The target is a DUF4351 domain-containing protein from Moorena, possibly a single domain of it: MPYVTSIERLARKEGIEEGILQNSRETLLEVLQVRFEDLPRELVDKINQIESVSVLKTLHRQGITIASLKEFQGWLDQLLSVEENRKLH

The starting binder is a nanobody (VHH) of 124 residues: QVQLQESGGGLVQAGDSLRLSCAASGRTSSIIRMGWFRQAPGKEREFVAGIFRSSGLSHYADFVKGRFTISRDNVKNTVYLQMNSLKPEDTAVYYCAAALGYGSATSPSGYDYWGQGTQVTVSS

A model of the two together, with the target as the first chain:
Amino acid sequence: MPYVTSIERLARKEGIEEGILQNSRETLLEVLQVRFEDLPRELVDKINQIESVSVLKTLHRQGITIASLKEFQGWLDQLLSVEENRKLH
Amino acid sequence: QVQLQESGGGLVQAGDSLRLSCAASGRTSSIIRMGWFRQAPGKEREFVAGIFRSSGLSHYADFVKGRFTISRDNVKNTVYLQMNSLKPEDTAVYYCAAALGYGSATSPSGYDYWGQGTQVTVSS
């Protein structure tokens, strides 16, 4: 049982990190919905697949300033395509 | 599941204020946003105001024109609609609604759970 405390600490840290990531996704989606109302399900799914808080922060700034949801989706699709190729999913 | 209970409706005169409450219970952690809709006799249910869970951002139908304010109390799991400068055309049944997804924020079809409604009547 001695590693149970270490497992508990790791699980708590992972839980906190997952909570921050999920909140970042939700906050981005909420900004987009306020600006653009209906969000396509495909867009929601793509944002929920993002694993980087720093990428989500960049997307928040873009979501505030970009002229249209279609433009945002195009930029996002290009970004995600490049990231998928580099990570060798 | 989620249960919603509205309260605070009543009969008031034009120019008066009224505060509606909507208490949420059950699996409230699944709620992404809550909103208020209204329905006058013979009309379609229409969006009034909404508030998001994580950011607290709020948004309003154009007819609100700054007269209504949506807010929430996270400890009580309650959302409020402060209605000021009421007009006879605000007469309707007001419904609280909760959404678990990111469908339309301003259409009834984007909301998964509904309260029973509370009557607001504004006389001249």

The site under study runs along a target helix from Asn23 to Val34, continues through the loop from Glu37 to Pro40, and reaches Val44 in the next helix. Residues are numbered sequentially along each chain, not by an antibody scheme. All structures and binding effects here are computed, and none has been tested by experiment. The starting design, whose position on the target is uncertain, is the first incumbent, the design each change is made on and compared with.

Round 1 puts aspartate in place of the binder's Gly103, in CDR3, and predicted affinity is about the same. A flexible position gains a negative charge, but neither version docks reliably, so there are no contacts to compare.

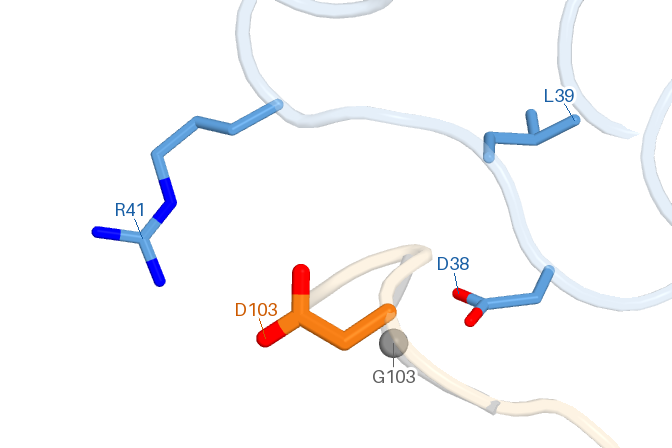
Aspartate in place of Gly103 near target Asp38, Leu39 and Arg41, with the old residue gray, the new one orange and the target blue. The close-ups each come from a single predicted structure, whose polar contacts are dashed; the text follows the consensus of the predictions, so the two can differ.

Asparagine in place of Ser55, in CDR2, is expected to reduce affinity in round 2. The amide is larger than serine's hydroxyl, but with placement still uncertain, the structures do not explain the loss.

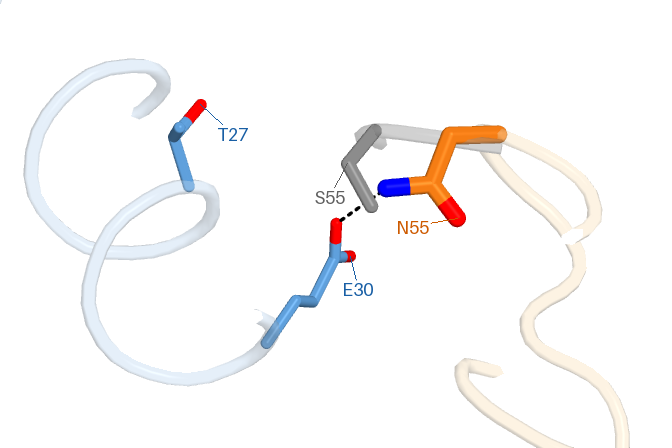
Asparagine in place of Ser55, with target Thr27 and Glu30.

Round 3 tries arginine in place of Ser104, in CDR3, with no clear effect on predicted binding. A positive charge might suit this acidic site, yet it produces no settled complex.

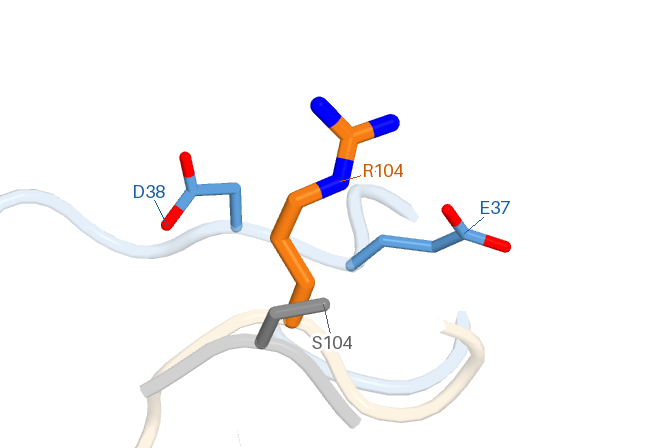
Arginine in place of Ser104, with target Glu37 and Asp38.

In round 4, histidine in place of Ser55 is expected neither to help nor to hurt, and docking stays ambiguous. Histidine is bigger than asparagine, so size alone cannot account for round 2.

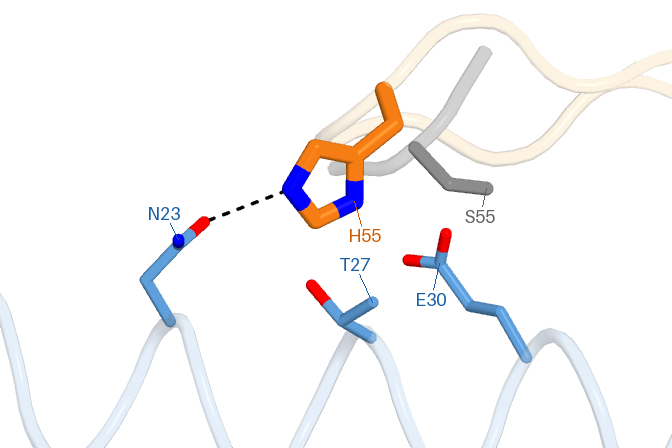
Histidine in place of Ser55, with target Asn23, Thr27 and Glu30.

Threonine in place of Ser55, in round 5, leaves predicted affinity roughly level. Keeping the hydroxyl and adding a methyl group does not define an interface.

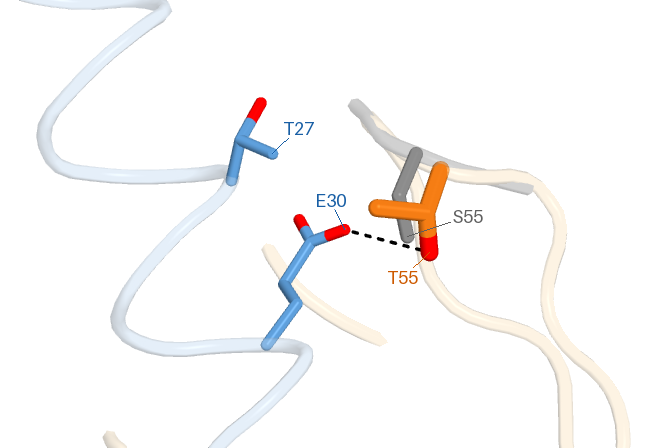
Threonine in place of Ser55, with target Thr27 and Glu30.

Round 6 puts asparagine in place of Arg53, in CDR2, and the modeled complex is about as stable as before. Removing this charge has no evident cost, though the binder's position remains unresolved.

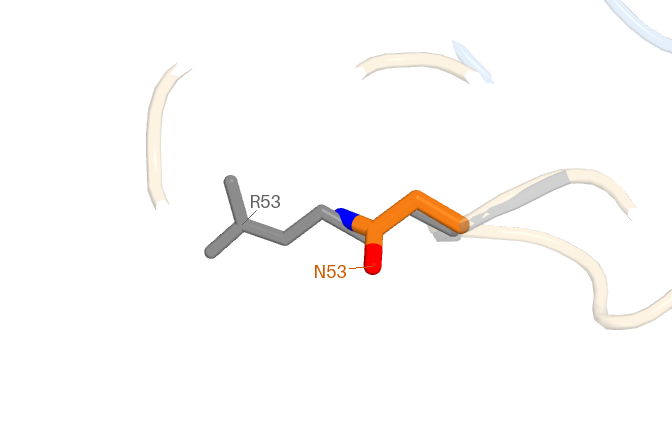
Asparagine in place of Arg53, with no target residue near enough to draw.

With tyrosine in place of Phe52, also in CDR2, round 7 shows little movement in predicted affinity. The ring stays and gains a hydroxyl, and no dependable contacts emerge.

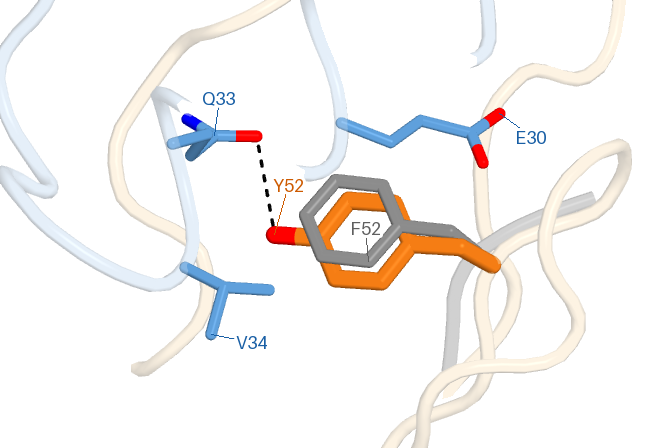
Tyrosine in place of Phe52, with target Glu30, Gln33 and Val34.

Round 8 tests phenylalanine in place of Leu57, further along CDR2, and expected binding is essentially unchanged. The larger hydrophobic side chain does not anchor the binder.

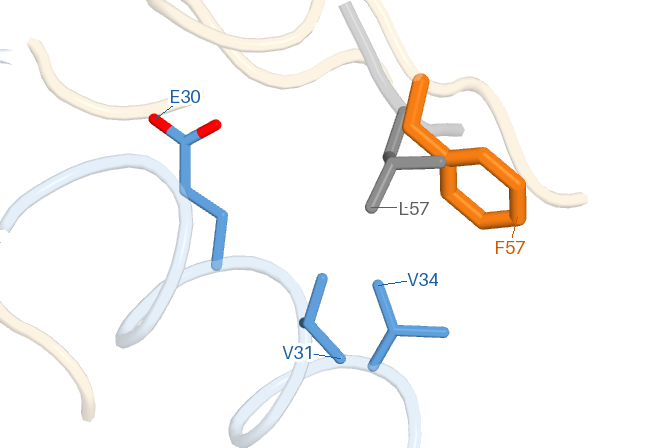
Phenylalanine in place of Leu57, with target Glu30, Val31 and Val34.

Lysine in place of Ser104 makes no appreciable difference to predicted affinity in round 9. Like arginine, it adds a positive charge without fixing an orientation. The starting design remains the incumbent.

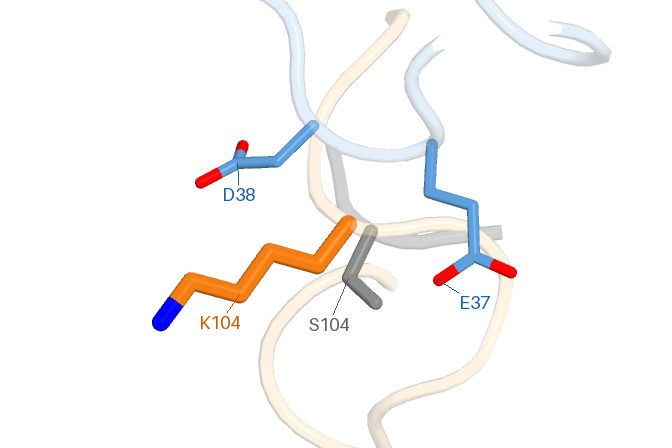
Lysine in place of Ser104, with target Glu37 and Asp38.

Round 10 puts isoleucine in place of Phe52, which is predicted to stabilize the complex. The binder now takes a defined position, with Ile52 resting against Glu30 and Gln33 on the target helix. Since phenylalanine and tyrosine both leave docking uncertain, a compact, branched side chain probably fits this surface better than a broad ring. Ile52 is carried forward in the new incumbent.

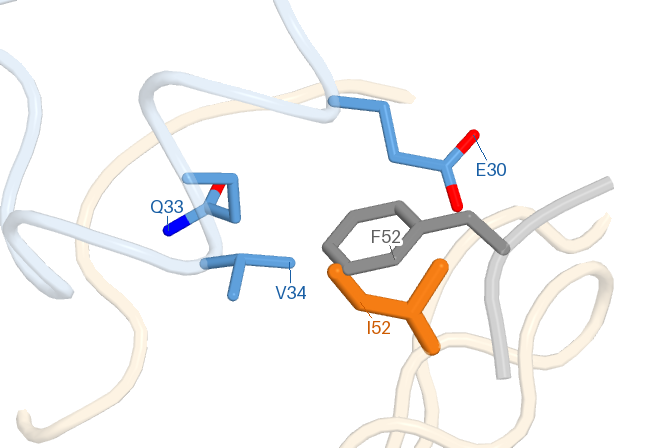
Isoleucine in place of Phe52, with target Glu30, Gln33 and Val34.

In round 11, methionine in place of Ser104 is expected to enhance affinity greatly. The serine hydrogen bonds to the target's Asp38, whereas methionine lies against both Asp38 and Leu39. The binder's Arg33, in CDR1, also gains a hydrogen bond to the target's Gln33. A flexible nonpolar chain covering part of the loop seems worth more than a small polar contact that competes with water. Arginine and lysine were tried here only before Ile52 was present, so they are not a direct comparison. Met104 joins the incumbent.

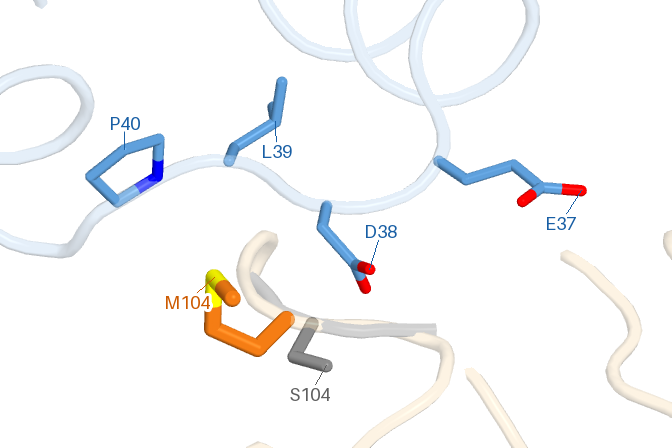
Methionine in place of Ser104, with target Glu37, Asp38, Leu39 and Pro40.

Round 12 brings arginine in place of Ser54, in CDR2, and predicted affinity is higher. Serine only grazes the target's Glu30. Arginine reaches along the helix, forming salt bridges with Glu26 and Glu30 and hydrogen bonds to Asn23 and Thr27. Those glutamates lie a helical turn apart, a natural setting for a long, positively charged hydrogen bond donor. Elsewhere, the binder's Ser55 loses its hydrogen bond to Glu30, while its His59 gains one to Glu37 and its Tyr102 meets Val44. The incumbent now carries Ile52, Arg54 and Met104.

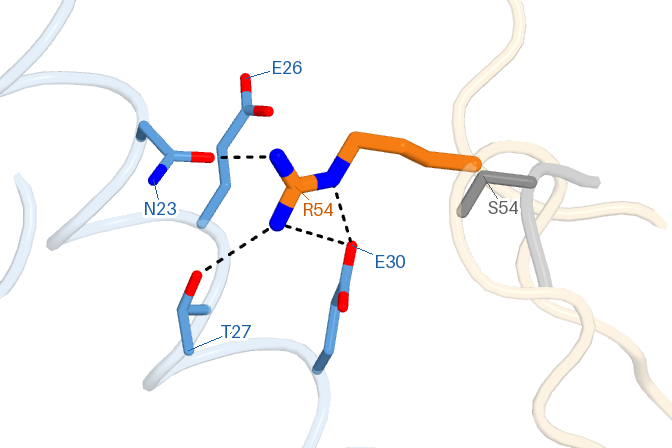
Arginine in place of Ser54, with target Asn23, Glu26, Thr27 and Glu30.

Tyrosine in place of Thr106, in CDR3, is predicted to destabilize the complex severely in round 13. Threonine nestles against the target's Glu37 and Asp38 and hydrogen bonds to Asp38 through both side chain and backbone. Tyrosine retains the backbone bond and the Glu37 contact, but gives up the side-chain bond and the close fit with Asp38. The binder's His59 also loses Glu37, and its Arg33 loses the hydrogen bond to Gln33. The ring likely holds its hydroxyl too far out and disturbs neighboring contacts. Thr106 stays.

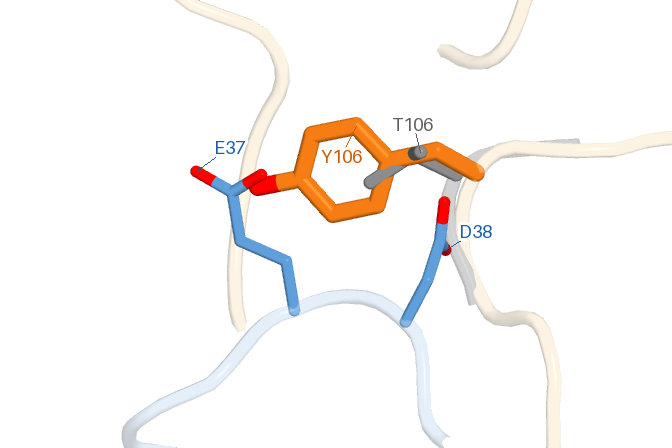
Tyrosine in place of Thr106, with target Glu37 and Asp38.

Round 14 puts aspartate in place of Arg54, and predicted affinity is lower. Arginine's links to the target's Asn23, Glu26, Thr27 and Glu30 vanish, and aspartate finds no lasting partner. The binder's Ser55 recovers its bond to Glu30, but Ile52 loses contact with Val34, His59 its hydrogen bond to Glu37, and Tyr102 its contact with Val44. Aspartate is short and shares the glutamates' charge, so together with serine it suggests that reach and positive charge both matter here. The incumbent keeps Arg54.

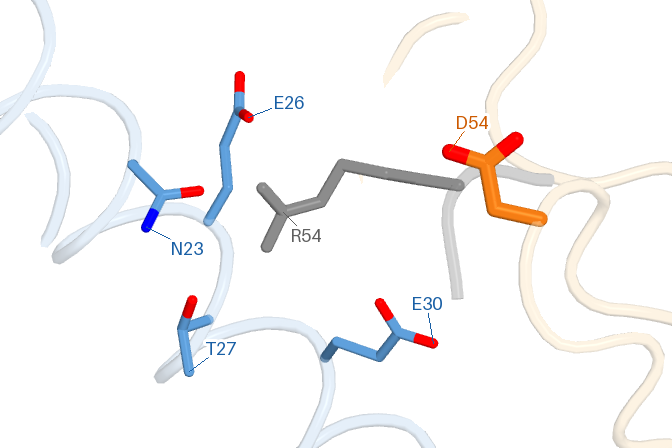
Aspartate in place of Arg54, with target Asn23, Glu26, Thr27 and Glu30.

In round 15, histidine in place of Ala105, in CDR3, is expected to leave affinity about where it is. Both residues touch the target's Glu37 and bond to Asp38 through their backbone, but histidine lacks alanine's main-chain hydrogen bond with Glu37. The binder's Arg33 loses its bond to Gln33, and contacts around Glu30 rearrange: Ile52 lets go, Arg54 trades its salt bridge there for simple packing, and Ser55 gains hydrogen bonds. The gains and losses appear to cancel, and the incumbent retains Ala105.

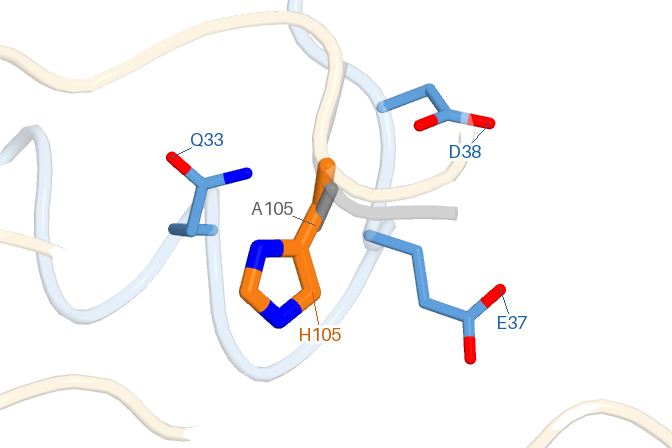
Histidine in place of Ala105, with target Gln33, Glu37 and Asp38.

Round 16 restores phenylalanine in place of Ile52, which is expected to hurt binding badly. Isoleucine by now touches the target's Glu30, Gln33 and Val34, while the ring misses Val34. The binder's Arg33 and Tyr102 no longer press against Gln33, and Ala105 loses its main-chain bond with Glu37. New contacts from Ser55 to Glu30, Tyr102 to Glu26 and Ala105 to Gln33 evidently do not compensate. The ring seems to alter how the whole binder sits, and Ile52 is kept, favored now in both an early and an improved background.

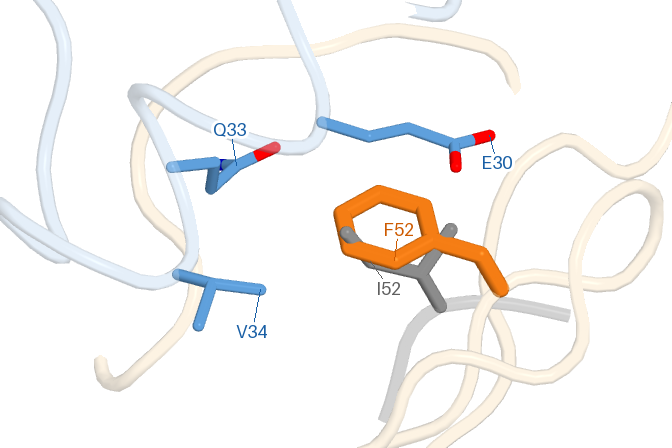
Phenylalanine in place of Ile52, with target Glu30, Gln33 and Val34.

With glycine in place of the binder's Arg33, in round 17, predicted affinity is far lower. Arginine both lies against the target's Gln33 and hydrogen bonds to it; with glycine, the binder no longer docks reliably at all. The side chain probably helps hold the interface in register, although glycine's flexibility could also unsettle CDR1. Arg33 stays.

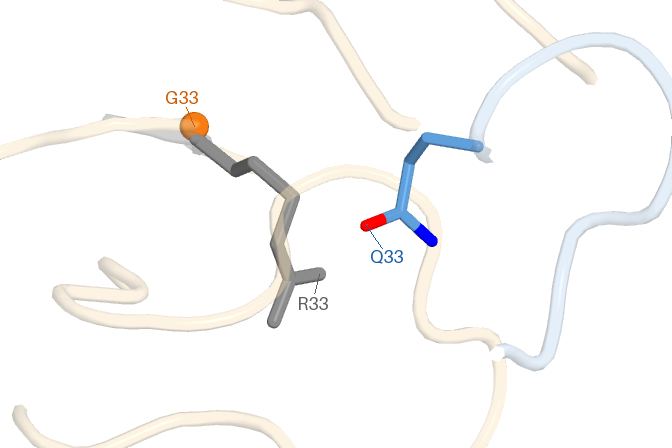
Glycine in place of Arg33 beside target Gln33, with the variant overlaid on the incumbent's pose.

The best design overall is the incumbent from round 12, with isoleucine in place of Phe52, arginine in place of Ser54 and methionine in place of Ser104. Its modeled interface is well defined, and its predicted affinity is far higher than the starting design's.

Its sequence is: QVQLQESGGGLVQAGDSLRLSCAASGRTSSIIRMGWFRQAPGKEREFVAGIIRRSGLSHYADFVKGRFTISRDNVKNTVYLQMNSLKPEDTAVYYCAAALGYGMATSPSGYDYWGQGTQVTVSS

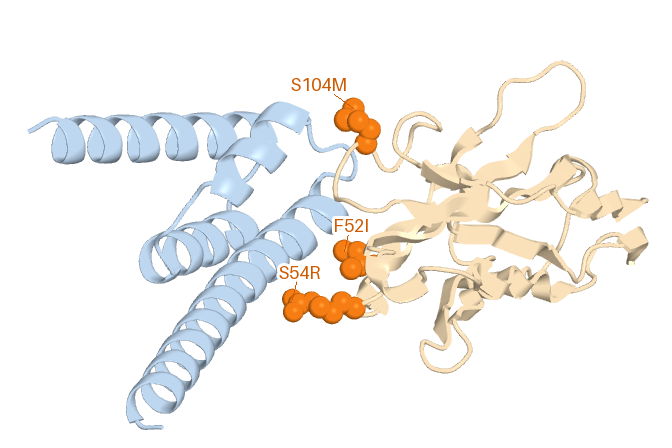
The whole final complex, with the target pale blue, the binder pale orange and side chains that differ from the start as orange spheres.

Against the target helix, the predictions favor a compact, branched hydrophobic residue at binder position 52, covering Glu30, Gln33 and Val34. They favor a long, positive side chain at 54 for Glu26 and Glu30, and arginine at 33 to engage the target's Gln33. Against the loop, they favor a flexible nonpolar residue at 104, over Asp38 and Leu39, and a small hydroxyl-bearing one at 106 for Asp38. Position 105, which works largely through its backbone, tolerates histidine as well as alanine.

Other binder residues complete the modeled interface, though their value was not isolated in a docked design. Leu57 and His59 cover the target's Val34, and His59 bonds to Glu37. Tyr102 spans Leu29, Glu30, Gln33 and Val44, while the backbone of Gly103 bonds to Gln33 and Leu39. The predictions argue against aromatic rings at 52, a bulky ring at 106, an acid at 54 and removal of the Arg33 side chain, and more tentatively against asparagine at 55.